# Mutations at a nanobody's interface with a glutaredoxin family protein

An arginine on a strand of the target, touched by two aromatic rings and the backbone of the starting nanobody, distinguished this site. The target was a glutaredoxin family protein from the Bacillus cereus group.

Target sequence: MTKNLIMYTQTVCPKCVVAKAQIAHIPDEFKPEIIYVNIDEDENSKEYMMVELESMSTPTFEFRDGNGKTTRVIRGFEMGEIQEELGL

Starting nanobody: QLQLVESGGGLVQAGGSLRLSCTASGFTYDMGWFRQGPGKEREFVASIFGIVGITYYADSVKGRFTISRDNAKNTLYLQMNSLKSEDTAVYYCATAERPRPDFSDPSNIDYWGKGTRVTVSS

Backbone model:
């Protein structure tokens, strides 16, 4: 079960703005805690996204379970994939 | 070479509390606690992920243990409340060279402390 949705962003990221707006339409009962990580403010998070999540651009979405294990990575904004992972 | 030094272990009665500390010799991005009870494999207890400080807990300790970190002191804490006999173990501070997708897997840990023993008497 997903405990967190981590969204990797940048200070200037028009796609991130669009993603946040569309994610806001998801009913609260289906949303895990959403955490925003700005990779322009944290070089280690940028390296983690690029190297471990194998994603070269924002937004990137990382789903984690209650033990902190990554269960799904979505590279770019794909609302259908996000809805699928959340059981919608 | 990164070093991790645990302290705070000891003997405590069931229902009691202990606070463990772990000081790192340098900056670490992710940190966590594992434990190894008698005759058992080392198991995940809790972790802190990234600068934002996302916390994770094994089901067996959720609600009783609280992990926290003081980044200015490079120090990780584990507040253990409502201790049970099954919490008896050597507790190890842990970190990796870089952040990992699954910190709860001991095979992803690159640096271990020497451990601090916690004994919970019934």
């Amino acid at each position: 079960m997903t405990k967190n949705l981590i969204m990797y962003t940048q200070t200037v990221c028009p796609k991130c703005v669009v993603a946040k707006a569309q994610i806001a339409h998801i009913p609260d009962e289906f949303k895990p805690e959403i955490i925003y990580v700005n990779i322009d403010e944290d070089e280690n998070s940028k390296e983690y996204m690029m190297v471990e999540l194998e994603s070269m651009s924002t937004p990137t979405f990382e789903f984690r379970d209650g033990n902190g294990k990554t269960t799904r990575v979505i590279r770019g904004f794909e609302m259908g994939e996000i809805q699928e992972e959340l059981g919608l | 070479q990164l070093q991790l030094v645990e302290s705070g272990g000891g003997l405590v009665q069931a229902g009691g509390s202990l606070r463990l500390s772990c000081t790192a010799s340098g900056f670490t991005y992710d940190m966590g606690w594992f434990r190894q009870g008698p005759g058992k494999e080392r198991e995940f207890v809790a972790s802190i992920f990234g600068i934002v400080g996302i916390t994770y807990y094994a089901d067996s300790v959720k609600g009783r243990f609280t992990i926290s970190r003081d980044n200015a002191k490079n120090t990780l804490y584990l507040q253990m409340n409502s201790l049970k006999s099954e919490d008896t173990a050597v507790y190890y501070c842990a970190t990796a060279e870089r952040p990992r997708p699954d910190f709860s897997d001991p095979s992803n840990i690159d640096y271990w402390g020497k451990g601090t023993r916690v004994t919970v008497s019934s």

All structures and effects on binding were computed, with none measured experimentally. Numbering runs sequentially along each chain rather than by an antibody scheme.

That arginine, target Arg64, lay against binder Phe49 and Tyr56. Phe49 also reached target Ile6 and Tyr48, while Tyr56 spanned the target strand at Lys3 and Asn4 and the loop at Asn67 and Gly68. Binder residues 98 to 102 ran from a target helix bearing Tyr48 and Glu52 to target Lys69 and Thr70. Each candidate was built from and compared with the reference, the best design so far, initially the starting nanobody.

## F49Q and Y56D

Together, F49Q and Y56D were predicted to diminish binding greatly. They replaced both rings around target Arg64 with smaller polar groups, probably sacrificing broad packing surfaces. The candidate could not be placed reliably on the target, so its contacts were unknown.

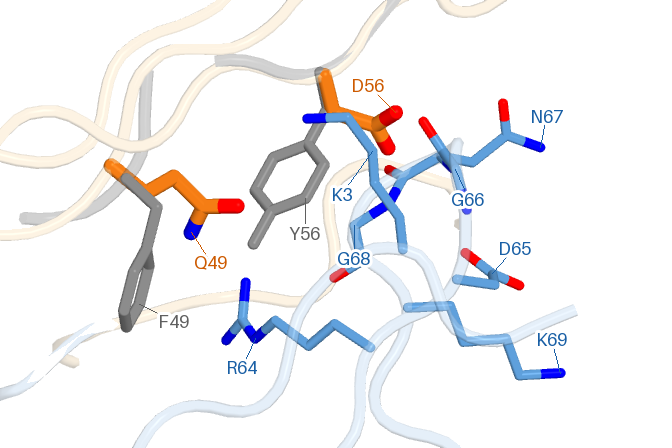
Y56D and F49Q are overlaid on the earlier pose near target Lys3 and Arg64, with old side chains gray, new ones orange and target residues blue. The close-ups each come from a single predicted structure, whose polar contacts are dashed; the text follows the consensus of the predictions, so the two can differ.

## Y56A and R98Y

With Y56A and R98Y, predicted affinity fell sharply, and no dependable binding mode emerged. Alanine lacked the ring and hydroxyl of binder Tyr56, and neutral tyrosine could not reproduce the salt bridge from binder Arg98 to target Glu52. Either loss could have contributed.

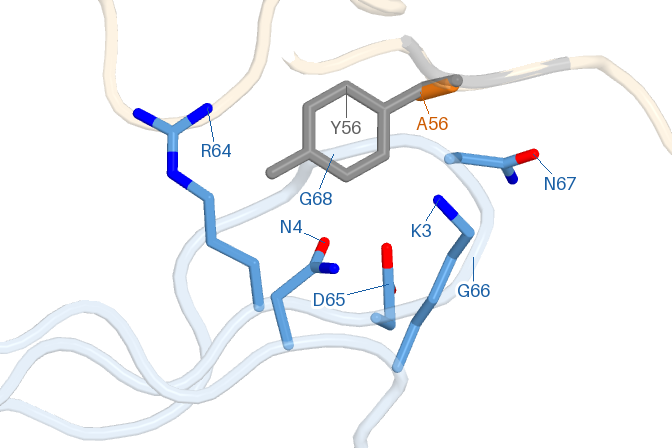
Y56A is overlaid on the earlier pose beside target Lys3, Asn4 and Arg64.

## R100S and D102F

The mutations R100S and D102F were predicted to be very harmful. The backbone of binder Arg100 had hydrogen-bonded to target Arg64; serine bonded to target Gly68 and Thr70 instead. Binder Phe102 added target Asn67 to the existing Lys69 contact. However, the nanobody shifted, and its Tyr29, Phe44 and Ile51 lost packing, which may have outweighed the gains.

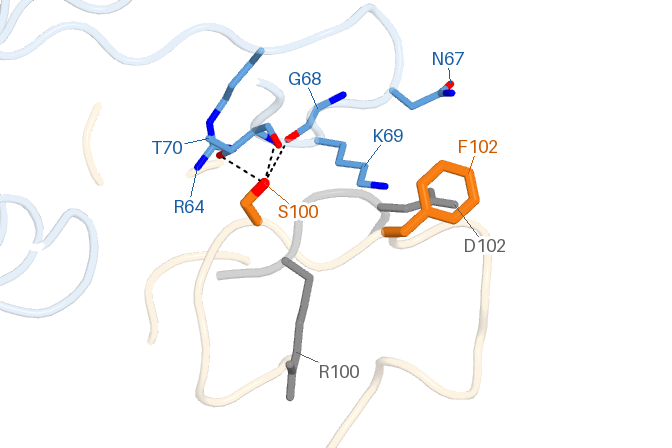
R100S and D102F appear near target Lys69 and Thr70, with the old binder overlaid on the new pose.

## I54V and Y56G

Combining I54V with Y56G was predicted to diminish binding. Binder Val54 kept target Ile6 and Ile35 and added Asn4 and Arg64, but binder Gly56 only grazed the loop that tyrosine had covered. The nanobody moved, losing the backbone hydrogen bond from its Thr55 to target Lys3. The new contacts apparently did not make up for these losses.

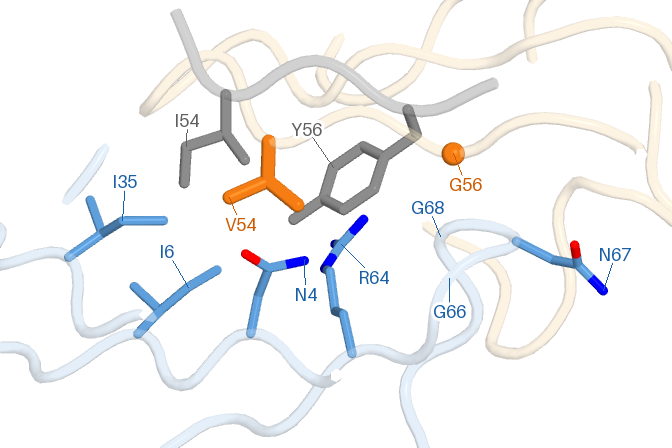
Y56G and I54V are shown with target Ile6, Ile35, Arg64 and Asn67.

## Y29E and Y56T

Predicted affinity fell steeply for Y29E with Y56T. Binder Tyr29 had rested against target Asn44 and hydrogen-bonded to Ser45, so this pair removed aromatic contacts from separate parts of the site. Modelling gave no trustworthy arrangement in which to examine the replacements.

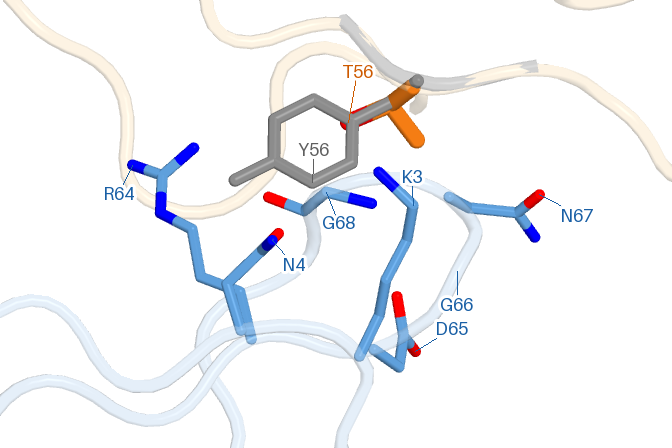
Y56T is overlaid on the earlier pose near target Asn4, Arg64 and Gly68.

## F49Y, T55E, Y56S and R100W

The set F49Y, T55E, Y56S and R100W was predicted to be severely harmful, and its placement was uncertain. Binder positions 49, 56 and 100 had all contacted target Arg64, while binder Thr55 had bonded to target Lys3. Disruption around the arginine was plausible, but no single mutation could be blamed.

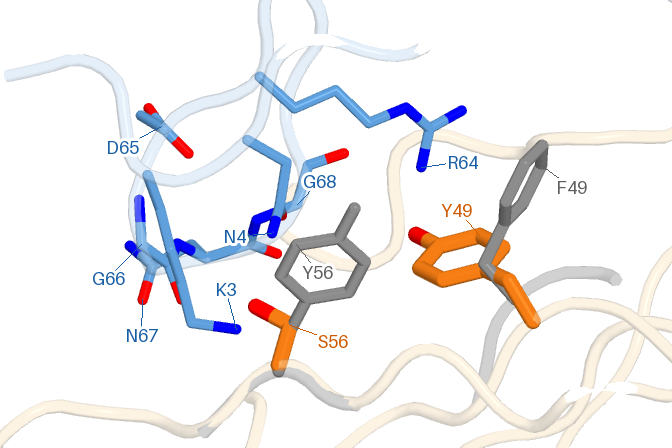
Y56S and F49Y are overlaid on the earlier pose beside target Lys3, Asn4 and Arg64.

## I51V and I54L

Together, I51V and I54L were predicted to boost binding, and this candidate became the reference. Binder Ile51 had touched target Asp42 in a loop, whereas valine lay against Ser45 and Tyr48 on the helix. Binder Leu54 retained target Ile6 and Ile35 and added Asn4. Nearby, binder Val52 reached target Ile35, and binder Tyr56 reached target Gly66. Changing shape while staying hydrophobic seemed to seat this segment more closely.

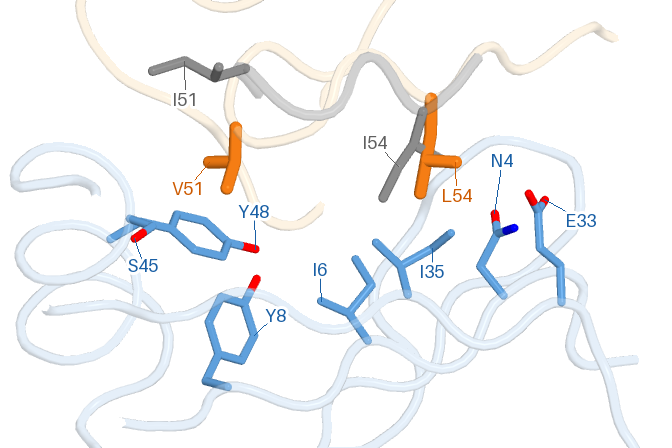
I54L and I51V are shown with target Asn4, Ile6, Ile35, Ser45 and Tyr48.

## Y29F, T55S, Y56W and R100S

For Y29F, T55S, Y56W and R100S, predicted affinity fell. Binder Trp56 held target Arg64 and the adjoining loop, bonding to the Asp65 backbone, but gave up Lys3 and Asn4. Binder Ser55 also lost target Lys3. Binder Phe29 moved to target Tyr48 and Glu52, which binder Pro101 left, and binder Ser100 bonded to target Thr70. Release of the strand was one possible cost.

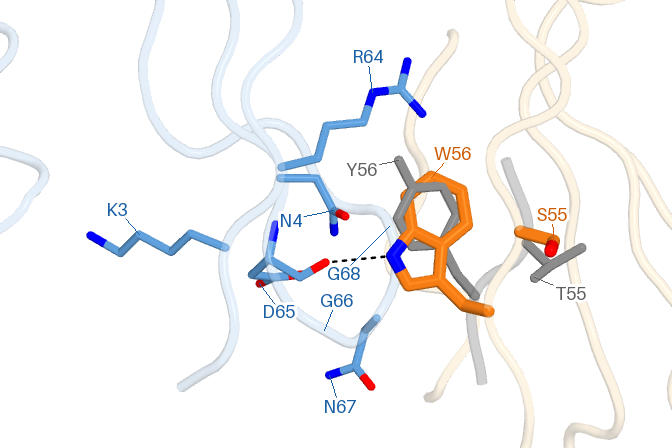
Y56W and T55S appear beside target Lys3, Asn4, Arg64 and Asp65.

## D102W and S104M

A large fall in predicted affinity followed D102W and S104M. Binder Trp102 kept target Lys69, and both new side chains pressed against target Asn67, which binder Ser104 had only brushed. Meanwhile, binder Phe44 lost that asparagine and binder Tyr56 lost its packing against target Asn4. The added bulk may have displaced useful contacts around a polar loop.

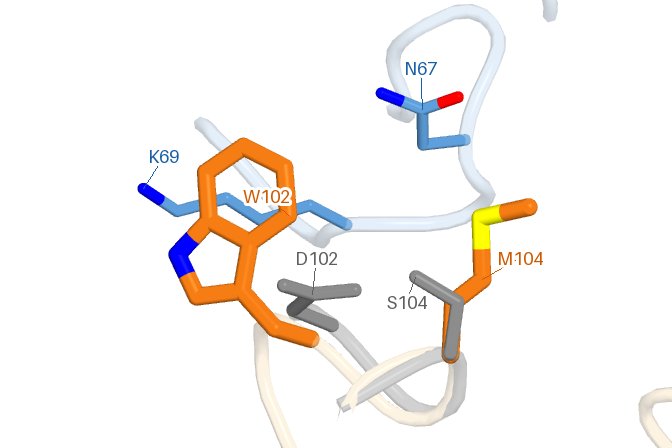
D102W and S104M appear with target Asn67 and Lys69, with the old binder overlaid on the new pose.

## F49W and V51I

With F49W and V51I, predicted affinity rose, and both were carried into a new reference. Binder Trp49 kept target Ile6, Tyr48 and Arg64 and extended to Glu62. The restored binder Ile51 stayed on target Ser45 and Tyr48. Binder Tyr56 gained a hydrogen bond to target Arg64, although binder Arg100 lost its own and binder Leu54 left target Ile6. The larger ring may have helped, but its effect was not isolated.

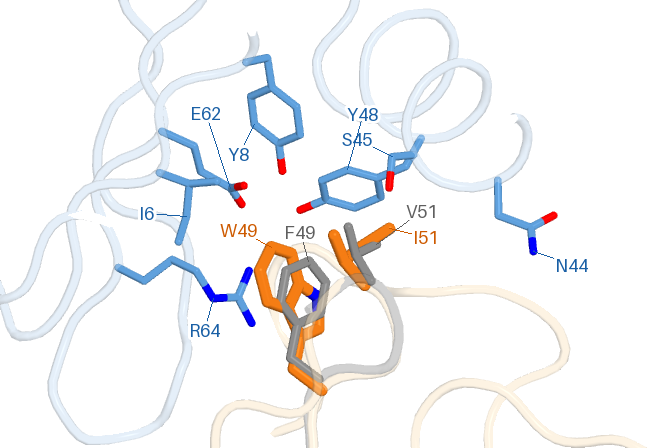
F49W and V51I are shown with target Ile6, Ser45, Tyr48, Glu62 and Arg64.

## W49Y and Y56H

The pair W49Y and Y56H was predicted to diminish binding greatly, leaving no reliable model of the complex. Both binder positions beside target Arg64 remained aromatic, so aromaticity alone appeared insufficient. Histidine's shorter reach, or a new hydroxyl near nonpolar target Ile6, could have been responsible.

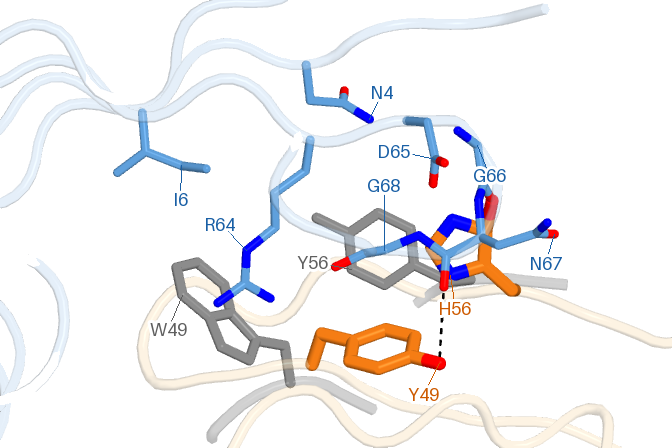
Y56H and W49Y are overlaid on the earlier pose near target Asn4, Ile6 and Arg64.

## I51S and L54Y

Introducing I51S and L54Y was predicted to be harmful. Binder Ser51 traded packing against the helix for a hydrogen bond to target Asp42. Binder Tyr54 added target Lys3 and a hydrogen bond to Glu33. However, binder Trp49 lost target Tyr48 and Glu62 while gaining Val37, and binder Thr55 lost its bond to target Lys3. The polar contacts seemed a poor exchange, perhaps because water competes for them.

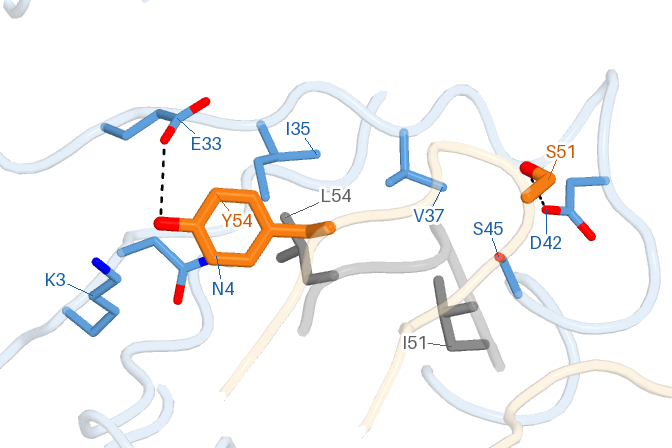
L54Y and I51S appear with target Glu33, Ile35, Asp42 and Ser45.

## L54I and Y56F

Predicted affinity fell sharply with L54I and Y56F. Binder Phe56 still covered target Arg64 and the loop, but lost the hydrogen bonds to Asn4 and Arg64 and the packing against Lys3 and Asn4. Binder Ile54 touched only target Ile35, and the bond from binder Thr55 to target Lys3 disappeared. This suggested that the tyrosine hydroxyl helped secure the strand, although L54I could have shared responsibility.

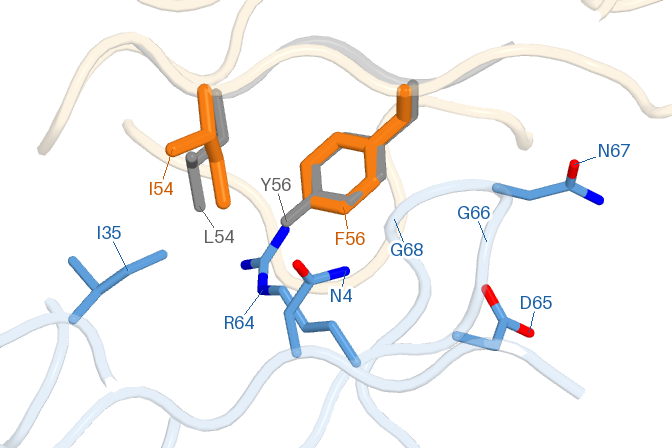
Y56F and L54I are shown beside target Asn4, Ile35 and Arg64.

## W49F, R100G, P101G and P106E

The combination W49F, R100G, P101G and P106E was predicted to diminish binding. Binder Phe49 no longer reached target Glu62. Binder Gly100 lost the salt bridge to target Glu52 that arginine made in the reference, but took over a backbone bond to target Thr70. Binder Gly101 lacked proline's packing against target Tyr48 and Glu52, and binder position 106 stayed out of steady contact. Adjacent glycines may also have loosened the loop.

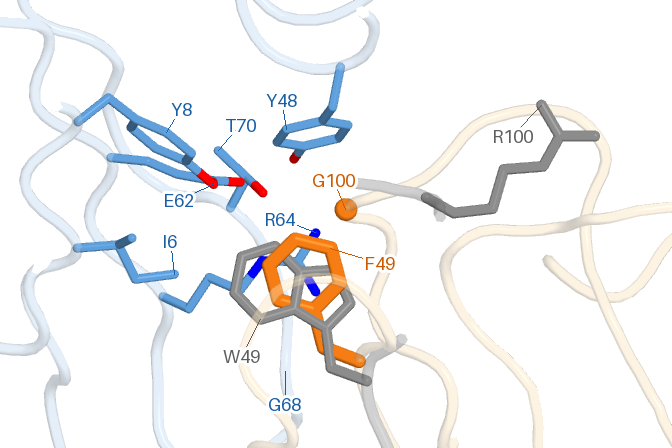
W49F and R100G appear with target Ile6, Tyr48, Glu62, Arg64 and Thr70.

## G50S and P106E

G50S with P106E was predicted to be very harmful. Neither binder position touched the target consistently, before or after, so direct contacts did not explain the result. Binder Thr55 and Tyr56 both lost target Lys3, and binder Tyr29 lost a hydrogen bond to target Asn44, possibly through altered loop conformations.

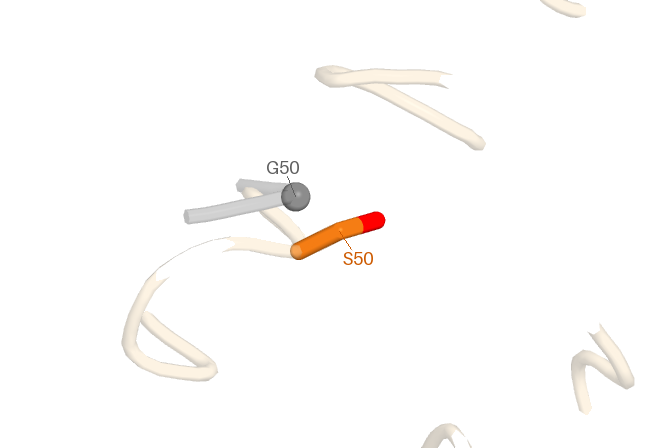
G50S is shown with no target residue near enough to draw.

## W49F, G50S, E97D and P101R

The combination W49F, G50S, E97D and P101R was predicted to boost binding and became the reference. Binder Arg101 preserved proline's backbone bonds to target Thr70. It left target Tyr48, but lay along Glu52, Leu53 and Thr70 and hydrogen-bonded to the Glu52 backbone, despite approaching the like charge of target Arg75.

Binder Phe49 gave up target Glu62, and binder Ser50 and Asp97 made no lasting target contact. Binder Arg100 regained its backbone bond to target Arg64, while binder Tyr56 exchanged its bond there for packing. The long arginine at 101 was a plausible source of the gain, but no candidate tested it alone.

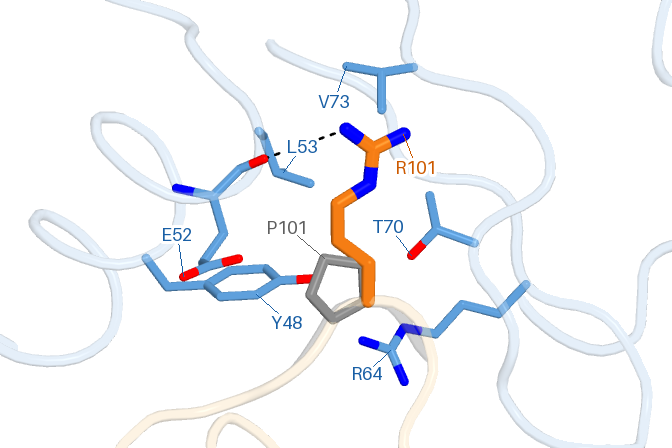
P101R is shown with target Tyr48, Glu52, Leu53 and Thr70.

## P99A and R100Y

After P99A and R100Y, predicted affinity fell steeply. Binder Pro99 had rested against target Tyr48, whereas alanine merely skimmed Glu52. Binder Tyr100 lost the backbone bond to target Arg64 and scarcely reached Lys69 and Thr70. Contacts with target Lys3 also vanished, suggesting that the disturbance spread beyond the mutated loop.

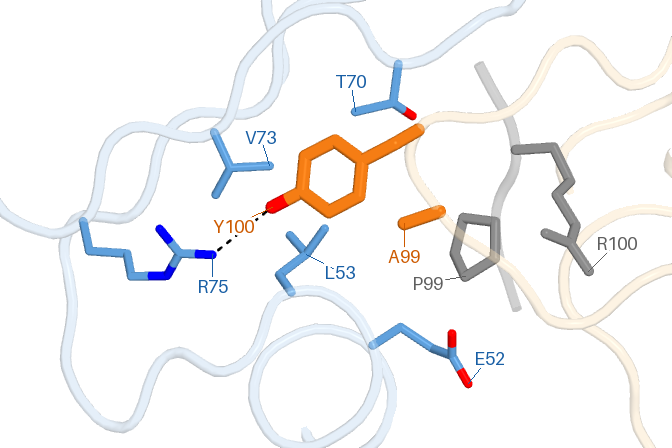
P99A and R100Y appear near target Glu52 and Thr70, with the old binder overlaid on the new pose.

## The resulting design and what the predictions favored

The best design was the candidate made with W49F, G50S, E97D and P101R. It differed from the start by G50S, I54L, E97D and P101R, as positions 49 and 51 had reverted. Its predicted binding was far better than the starting nanobody's, and its interface was modelled with confidence.

Final sequence: QLQLVESGGGLVQAGGSLRLSCTASGFTYDMGWFRQGPGKEREFVASIFSIVGLTYYADSVKGRFTISRDNAKNTLYLQMNSLKSEDTAVYYCATADRPRRDFSDPSNIDYWGKGTRVTVSS

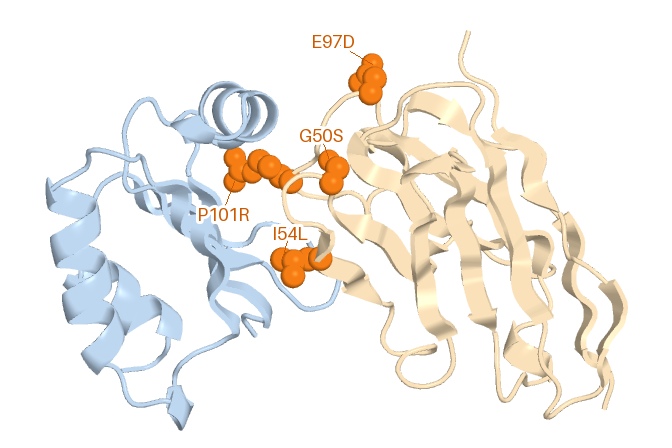
The final complex is shown with the target pale blue, the binder pale orange and side chains differing from the start as orange spheres.

Because mutations always came in groups, preferences at single positions remained inferences. The predictions most consistently favored binder Tyr56, which bridged the target's Lys3 and Asn4, Arg64 and the following loop. They also favored phenylalanine or tryptophan at binder position 49, against target Ile6, Tyr48 and Arg64, with aliphatic neighbors: isoleucine or valine at 51 on the target helix, and leucine at 54 on the strands. In the binder's long loop, the preferred arrangement paired Arg98 with target Glu52, laid Pro99 against target Tyr48, and bonded the backbones of Arg100 and Arg101 to target Arg64 and Thr70, respectively.

The predictions disfavored every combination that replaced binder Tyr56 or Arg100, put a bulky aromatic at 102, or exchanged the aliphatic pair at 51 and 54 for hydroxyl-bearing residues. New contacts were generally not worth giving up the hold on target Lys3 and Asn4.